# Minibinder design against a bacterial HTH arsR-type domain-containing protein

Target, an HTH arsR-type domain-containing protein (possibly one domain of it): MELVQLYRAFADATRLRILCVLQDGPLCVCHFQTVLAEPQVKISKHLGYLRERGLVVASRRGNWVIYALPPERARSTELEANLACLADCVKTDAEFKRDRARLKKLDVACSPVAGKRDAEAACGCAEAG

Starting binder: FRELARSLNSRERPHFRRIQRALEENGGGDARAARFLVRFFYRLFRPSLSEAARRAFEAFLRA

Predicted structure:
């Protein structure tokens, strides 16, 4: 991944928010809708953009598509530094704080981030792209 | 951005201008994305920046 392509990927606020919430653990597409309060079509487009560039990884769990950050050993030095900077910015940015608050509410209801983001039927996620 | 770029040396400035170009290619960029990328550049290059450059970046990020 060339550095300029990394800057292009991070030059969009929605993609930054996606990367921000993924720092707390893997997330399925429909949970992004709830957490980011954005249409699923828009979220899926950005996730595809990021996946094509190796900035997120996708896996399938039953009928769900789960997105996560690449394993630490697969991250470039630049990507790691960028993610660290993003983690610091979460502490002060109001929009990222709102995203985190919605994620925490989802965790309580479905326990998706606190180690129980398993795809149980009660928290069901429509299969999408 | 021009003031920040002007504070940089000839090796640093092209890297910084790539950030500016990336924001323009994304439809002018959100101010939040712009501030984030400036902060990222500063964290990455701060140890090698001049005192004048450090002051300029810190002033921008403080605002």
């Amino acid at each position: 991944m060339e550095l300029v392509q990394l800057y292009r990927a991070f030059a969009d606020a929605t993609r930054l928010r996606i990367l921000c919430v993924l720092q707390d653990g893997p997330l399925c597409v429909c949970h992004f809708q709830t957490v980011l309060a954005e249409p699923q079509v828009k979220i899926s487009k950005h996730l595809g953009y990021l996946r094509e560039r190796g900035l997120v990884v996708a896996s399938r769990r039953g009928n769900w598509v789960i997105y996560a950050l690449p394993p630490e050993r697969a991250r470039s030095t630049e990507l790691e530094a960028n993610l660290a900077c993003l983690a610091d910015c979460v502490k002060t940015d109001a929009e990222f704080k709102r995203d985190r608050a919605r994620l925490k509410k989802l965790d309580v209801a479905c326990s998706p981030v606190a180690g129980k983001r398993d795809a149980e039927a009660a928290c069901g996620c429509a299969e999408a792209g | 951005f021009r003031e920040l770029a002007r504070s940089l040396n000839s090796r640093e400035r092209p890297h910084f201008r790539r950030i500016q170009r990336a924001l323009e290619e994304n439809g002018g960029g959100d101010a939040r994305a712009a501030r984030f990328l400036v902060r990222f550049f500063y964290r990455l290059f701060r140890p090698s920046l001049s005192e004048a450059a450090r002051r300029a970046f810190e002033a921008f990020l403080r605002a």

All structures and binding effects described here were predicted, not measured.

## 1. R32N + F40Y

The R32N + F40Y mutant underperformed the starting design in silico. In the binder's third helix, Arg32 had formed salt bridges with target Asp93 and Glu95, while Phe40 lay against target Tyr7, Ala81, Asn82 and Cys85. The mutant could not be placed reliably on the target, and neither edit could be blamed individually.

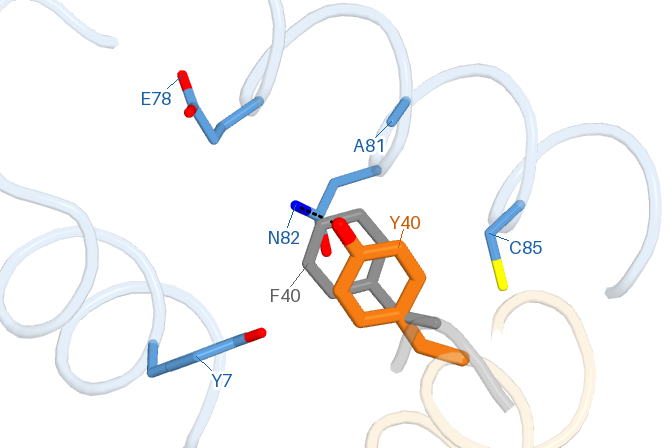
F40Y near target Tyr7, Ala81, Asn82 and Cys85, with the old side chain gray, the new one orange and target residues blue. Each close-up shows one of several predicted models, with close polar atoms joined by dashes; the text follows the consensus of the predictions, so the two can differ.

## 2. H15D + R39K + F40Y

The calculation disfavored H15D + R39K + F40Y relative to the starting design. Binder His15, in the second helix, had grazed target Leu3 and Tyr7, and binder Arg39, in the third, had rested on target Cys85 and Cys89. No dependable binding mode emerged to show what the replacements did.

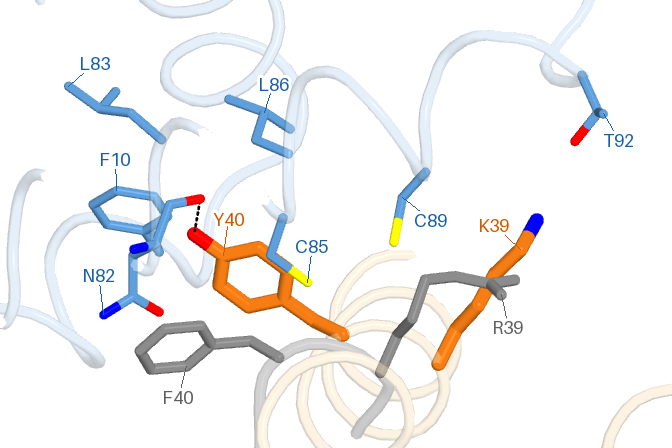
F40Y and R39K with target Phe10, Asn82, Cys85, Leu86 and Cys89.

## 3. H15D

On its own, H15D was expected to hurt binding, and the mutant's position on the target was uncertain. Although binder His15 had made only glancing contact, exchanging its ring for a short, charged side chain may have been costly beside target Leu3 and Tyr7. This edit could have been enough to explain mutant 2.

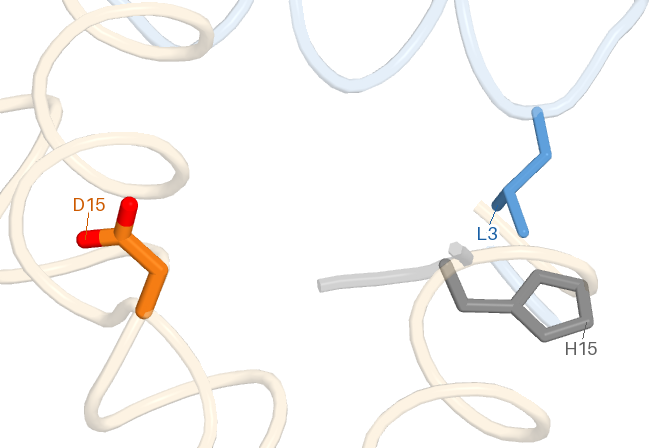
H15D near target Leu3, with the mutant laid onto the earlier design's pose.

## 4. F36V

F36V left predicted binding about the same, and the starting design was retained. In the binder's third helix, Phe36 had contacted target Phe10, Leu16, Cys85, Leu86 and Cys89. Valine kept Leu16, Leu86 and Cys89, while binder Arg32 lost its salt bridge to target Asp93 and some packing. A smaller nonpolar side chain apparently sufficed for this hydrophobic patch.

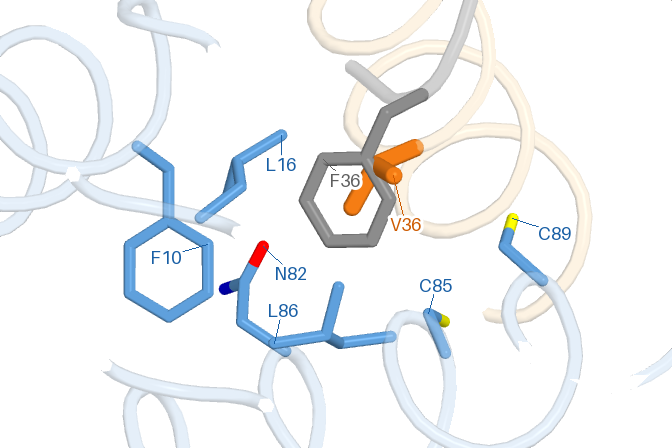
F36V among target Phe10, Leu16, Cys85, Leu86 and Cys89.

## 5. I19A + R32H

I19A + R32H underperformed the starting design in silico. Binder Ile19, in the second helix, had leaned on target Tyr7, and alanine offered less surface to cover that ring. Histidine at binder position 32 was shorter than arginine and probably uncharged. Either could have mattered, but the modelled complex was too uncertain to tell.

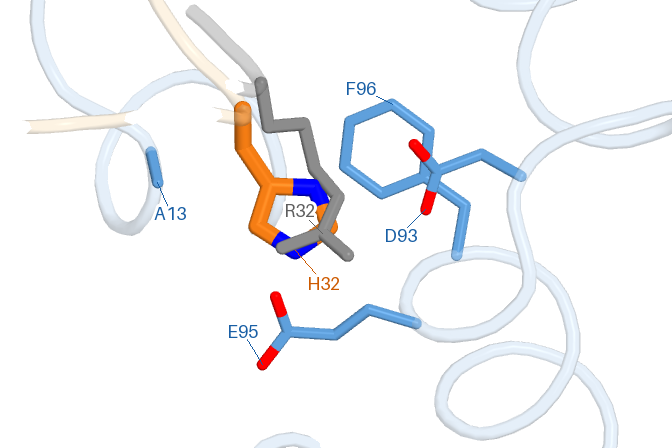
R32H near target Ala13, Asp93, Glu95 and Phe96.

## 6. R43K

The calculation was indifferent to R43K, which was not carried forward. Binder Arg43, in the third helix, had touched target Cys85 and paired with target Asp88. Lysine preserved only the salt bridge, suggesting that the contact with Cys85 added little.

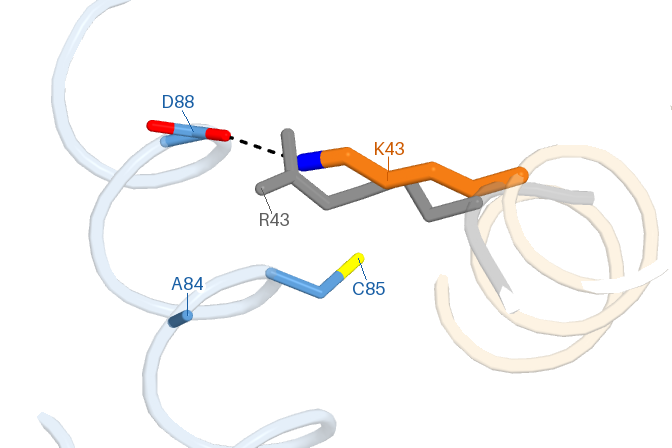
R43K beside target Ala84, Cys85 and Asp88.

## 7. I19F + A22N

Compared with the starting design, I19F + A22N was disfavored by the calculation. Both second-helix binder residues had touched target Tyr7, and Ala22 also met target Arg8. Larger side chains may have crowded this face, though no trustworthy pose was available to check.

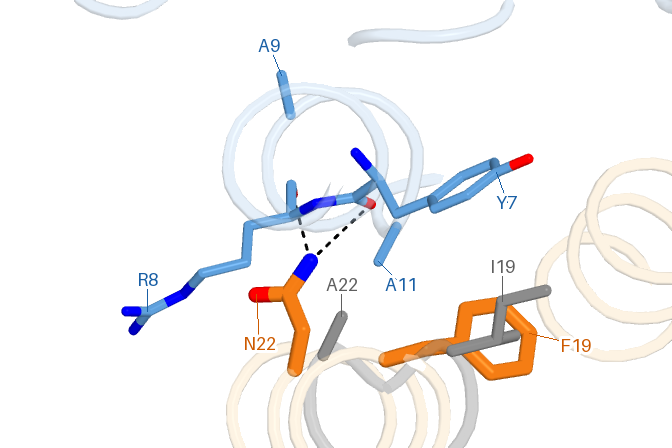
A22N and I19F near target Tyr7, Arg8 and Ala11.

## 8. F36V + F40Y

F36V + F40Y outperformed the starting design in silico and became the best design so far. Binder Val36 sat against target Leu16, Cys85, Leu86 and Cys89. Binder Tyr40 kept target Tyr7, Ala81 and Asn82, gave up Cys85 and reached Leu3.

Since F36V alone had been neutral, the gain appeared to need Tyr40. Yet tyrosine had also been present in mutants 1 and 2. Their other edits may have masked its benefit, or it may have needed the smaller Val36 one helical turn away.

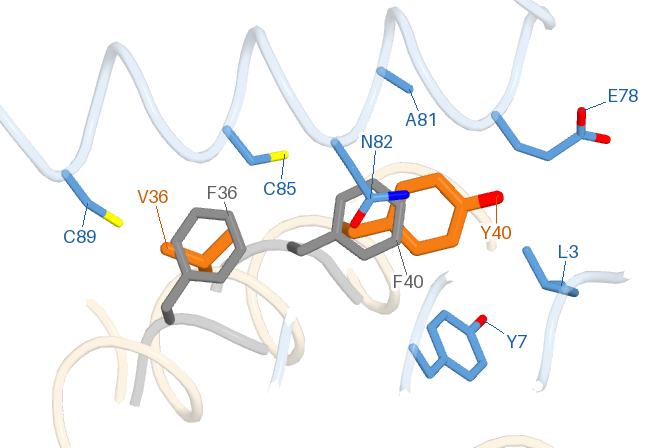
F36V and F40Y with target Leu3, Tyr7, Ala81, Asn82, Cys85 and Cys89.

## 9. R32I

R32I was strongly favored by the calculation and replaced mutant 8 as the best design so far. Binder Arg32 had lain against target Asp93 and Phe96 and formed a salt bridge with Glu95. Isoleucine instead settled against target Cys89, Val90 and Phe96.

The gain came despite losing that salt bridge and the one between binder Arg43 and target Asp88, and despite binder Asp30 now lying near target Asp12. Covering the nonpolar patch was probably worth more than pairing with exposed acids. The more polar asparagine and histidine of mutants 1 and 5 would have offered neither advantage.

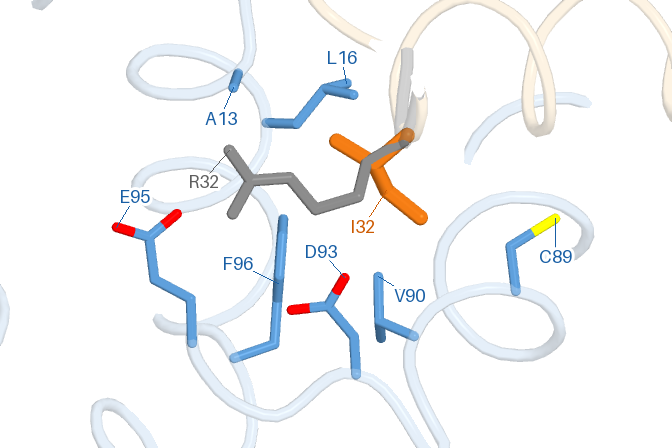
R32I among target Cys89, Val90, Asp93, Glu95 and Phe96.

## 10. I19L + R39K

I19L + R39K was expected to hurt binding relative to mutant 9. Binder Leu19 still touched target Tyr7. Binder Lys39 stayed on target Cys85 and Cys89 but lacked the salt bridge that Arg39 had by then made to target Asp88, which binder Arg43 took over. With so similar an interface, the contacts did not explain the decline.

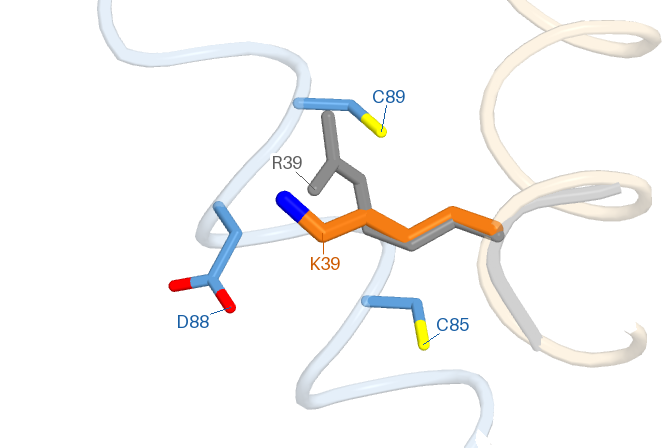
R39K beside target Cys85, Asp88 and Cys89.

## 11. D30S + R35K

D30S + R35K performed on a par with mutant 9 in silico and was set aside. Asp30, in a binder loop, had hydrogen-bonded to the backbone of target Ala13 while sitting near the like-charged target Asp12. Serine removed both interactions and only brushed target Ala11 and Ala13, so the effects may have cancelled. In the binder's third helix, Lys35 engaged target Cys89 more than arginine had.

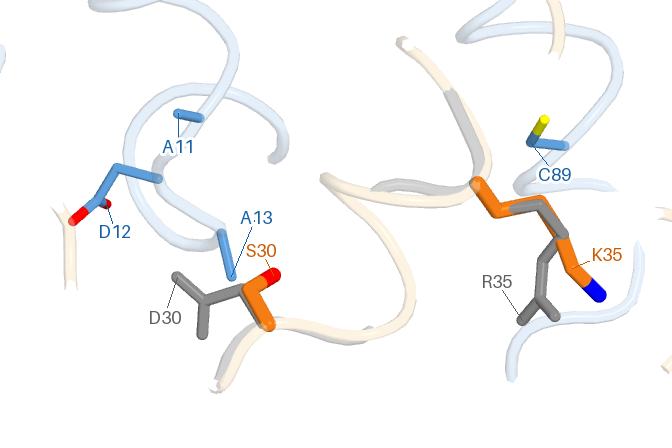
D30S and R35K with target Ala11, Asp12, Ala13 and Cys89.

## 12. R18L + R39K + A63Q

The calculation favored R18L + R39K + A63Q over mutant 9, making it the best design so far. In the binder's second helix, Leu18 contacted target Val4 and Tyr7, as arginine had. Binder Lys39 again ceded target Asp88 to binder Arg43, and the binder's C-terminal residue made no lasting contact before or after. Leucine plausibly suited the nonpolar surface better than arginine, but no mutant isolated that edit.

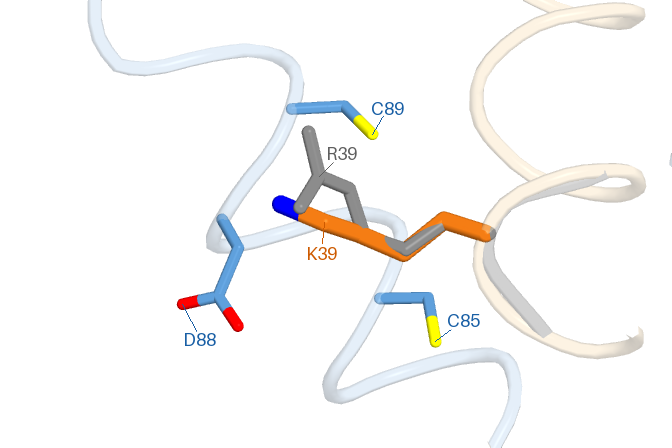
R39K next to target Cys85, Asp88 and Cys89.

## 13. F1M + S7D

F1M + S7D was expected to help binding and succeeded mutant 12 as the best design so far. Both positions lay in loop structure near the binder's N-terminus, and neither touched the target consistently before or after. The contacts left the gain unexplained.

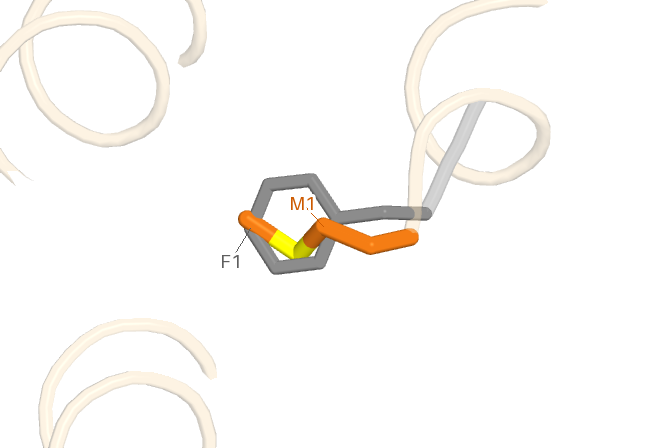
F1M, with no target residue close enough to be drawn.

## 14. D30S + E51P

Predicted binding with D30S + E51P was about level with mutant 13, which was kept. Binder Ser30 again shed both the backbone hydrogen bond to target Ala13 and the likely repulsion from target Asp12. Binder Ile32 also lost touch with Ala13. Position 51, in the binder's fourth helix, had no persistent target contact as either glutamate or proline.

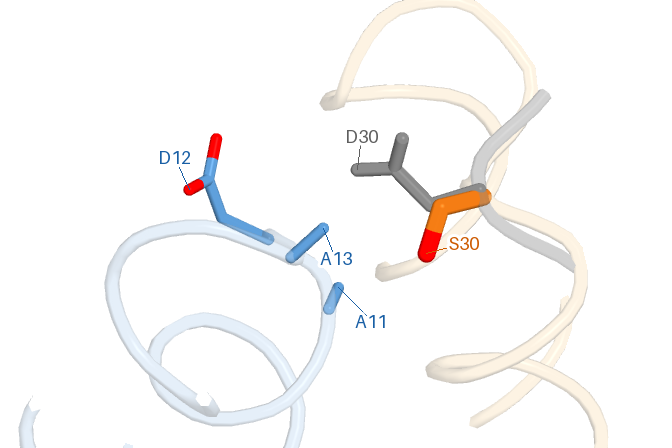
D30S near target Ala11, Asp12 and Ala13.

## 15. H15D + L44K

H15D + L44K underperformed mutant 13 in silico by a wide margin. Binder His15 had by now been packing against target Tyr7 and hydrogen-bonding to it, whereas aspartate held no stable contact. In the binder's third helix, Lys44 just reached target Glu78, where leucine had made no regular contact.

Binder Leu18 and Ala22 also lost target Tyr7, and binder Glu25 lost its salt bridge to target Arg8. New packing by binder Ile32, Val36 and Tyr40 evidently did not compensate.

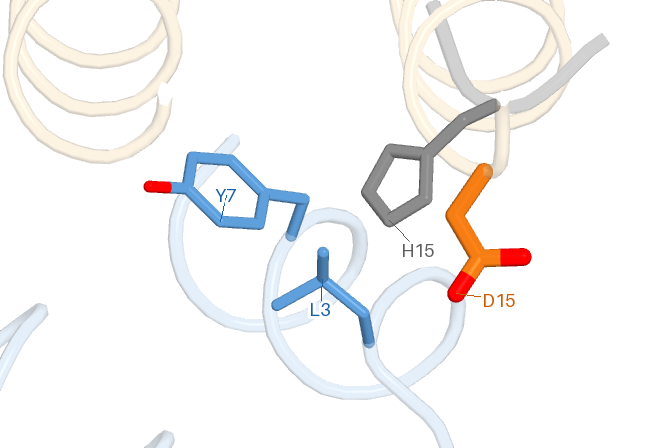
H15D near target Leu3 and Tyr7.

## 16. H15D

Applied alone to mutant 13, H15D was heavily disfavored by the calculation, so L44K was not needed for a large drop. Binder Asp15 again failed to engage the target, and binder Leu18, Ile19 and Ala22 all came away from target Tyr7. Binder Met1 picked up Tyr7, and binder Ile32 and Val36 gained target Leu16 and Phe10, respectively. Together with mutant 3, this suggested that His15 helped seat the second helix on Tyr7 in a way aspartate could not.

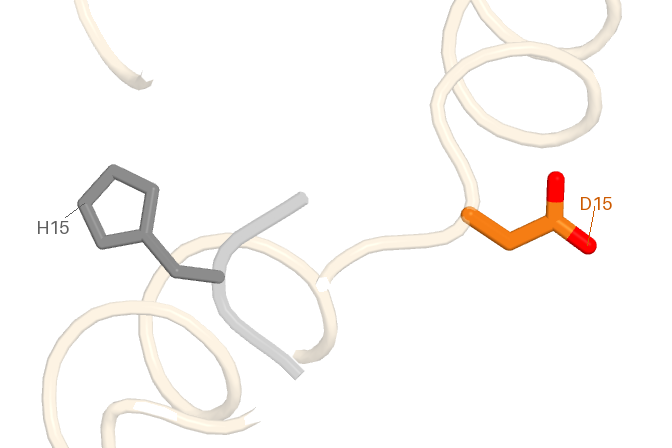
H15D with the old binder laid onto the new pose and no target residue close enough to be drawn.

## The resulting design

Mutant 13 was the overall best, carrying F1M + S7D + R18L + R32I + F36V + R39K + F40Y + A63Q. It far outperformed the starting design in silico, and its interface was predicted with confidence.

Its sequence: MRELARDLNSRERPHFRLIQRALEENGGGDAIAARVLVKYFYRLFRPSLSEAARRAFEAFLRQ

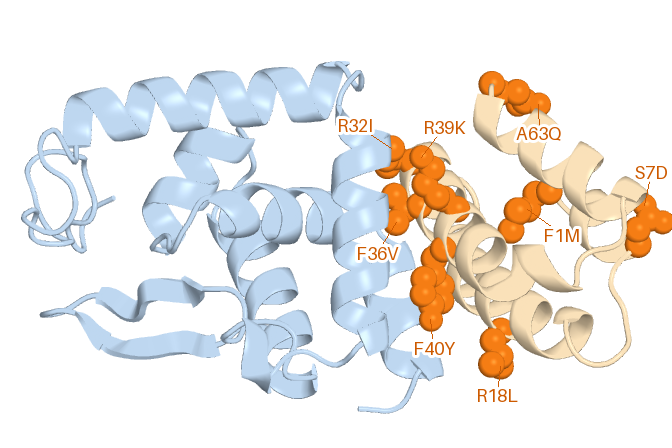
The whole final complex, with the target pale blue, the binder pale orange and side chains that differ from the start as orange spheres.

## What the predictions favor against this target

The predictions favored covering two largely nonpolar areas. At target Tyr7, the preferred second helix offered His15 for a hydrogen bond and Leu18, Ile19 and Ala22 for packing. Along target Cys85, Leu86, Cys89, Val90 and Phe96, the third helix did best with a branched hydrophobe, isoleucine, at position 32. Valine sufficed at binder position 36, paired with Tyr40 against target Tyr7, Ala81 and Asn82.

Polar contacts edged these areas. Binder Glu25 and Asn26 met target Arg8 and Arg15, respectively, though neither was varied. Binder position 43 paired with target Asp88 as either arginine or lysine, and position 30 tolerated serine in place of aspartate.

The clearest thing to avoid was aspartate at binder position 15. Charged or polar residues at position 32 were also less favored than isoleucine. Every mutant that replaced binder Ile19 fared worse in silico, although each carried another edit too.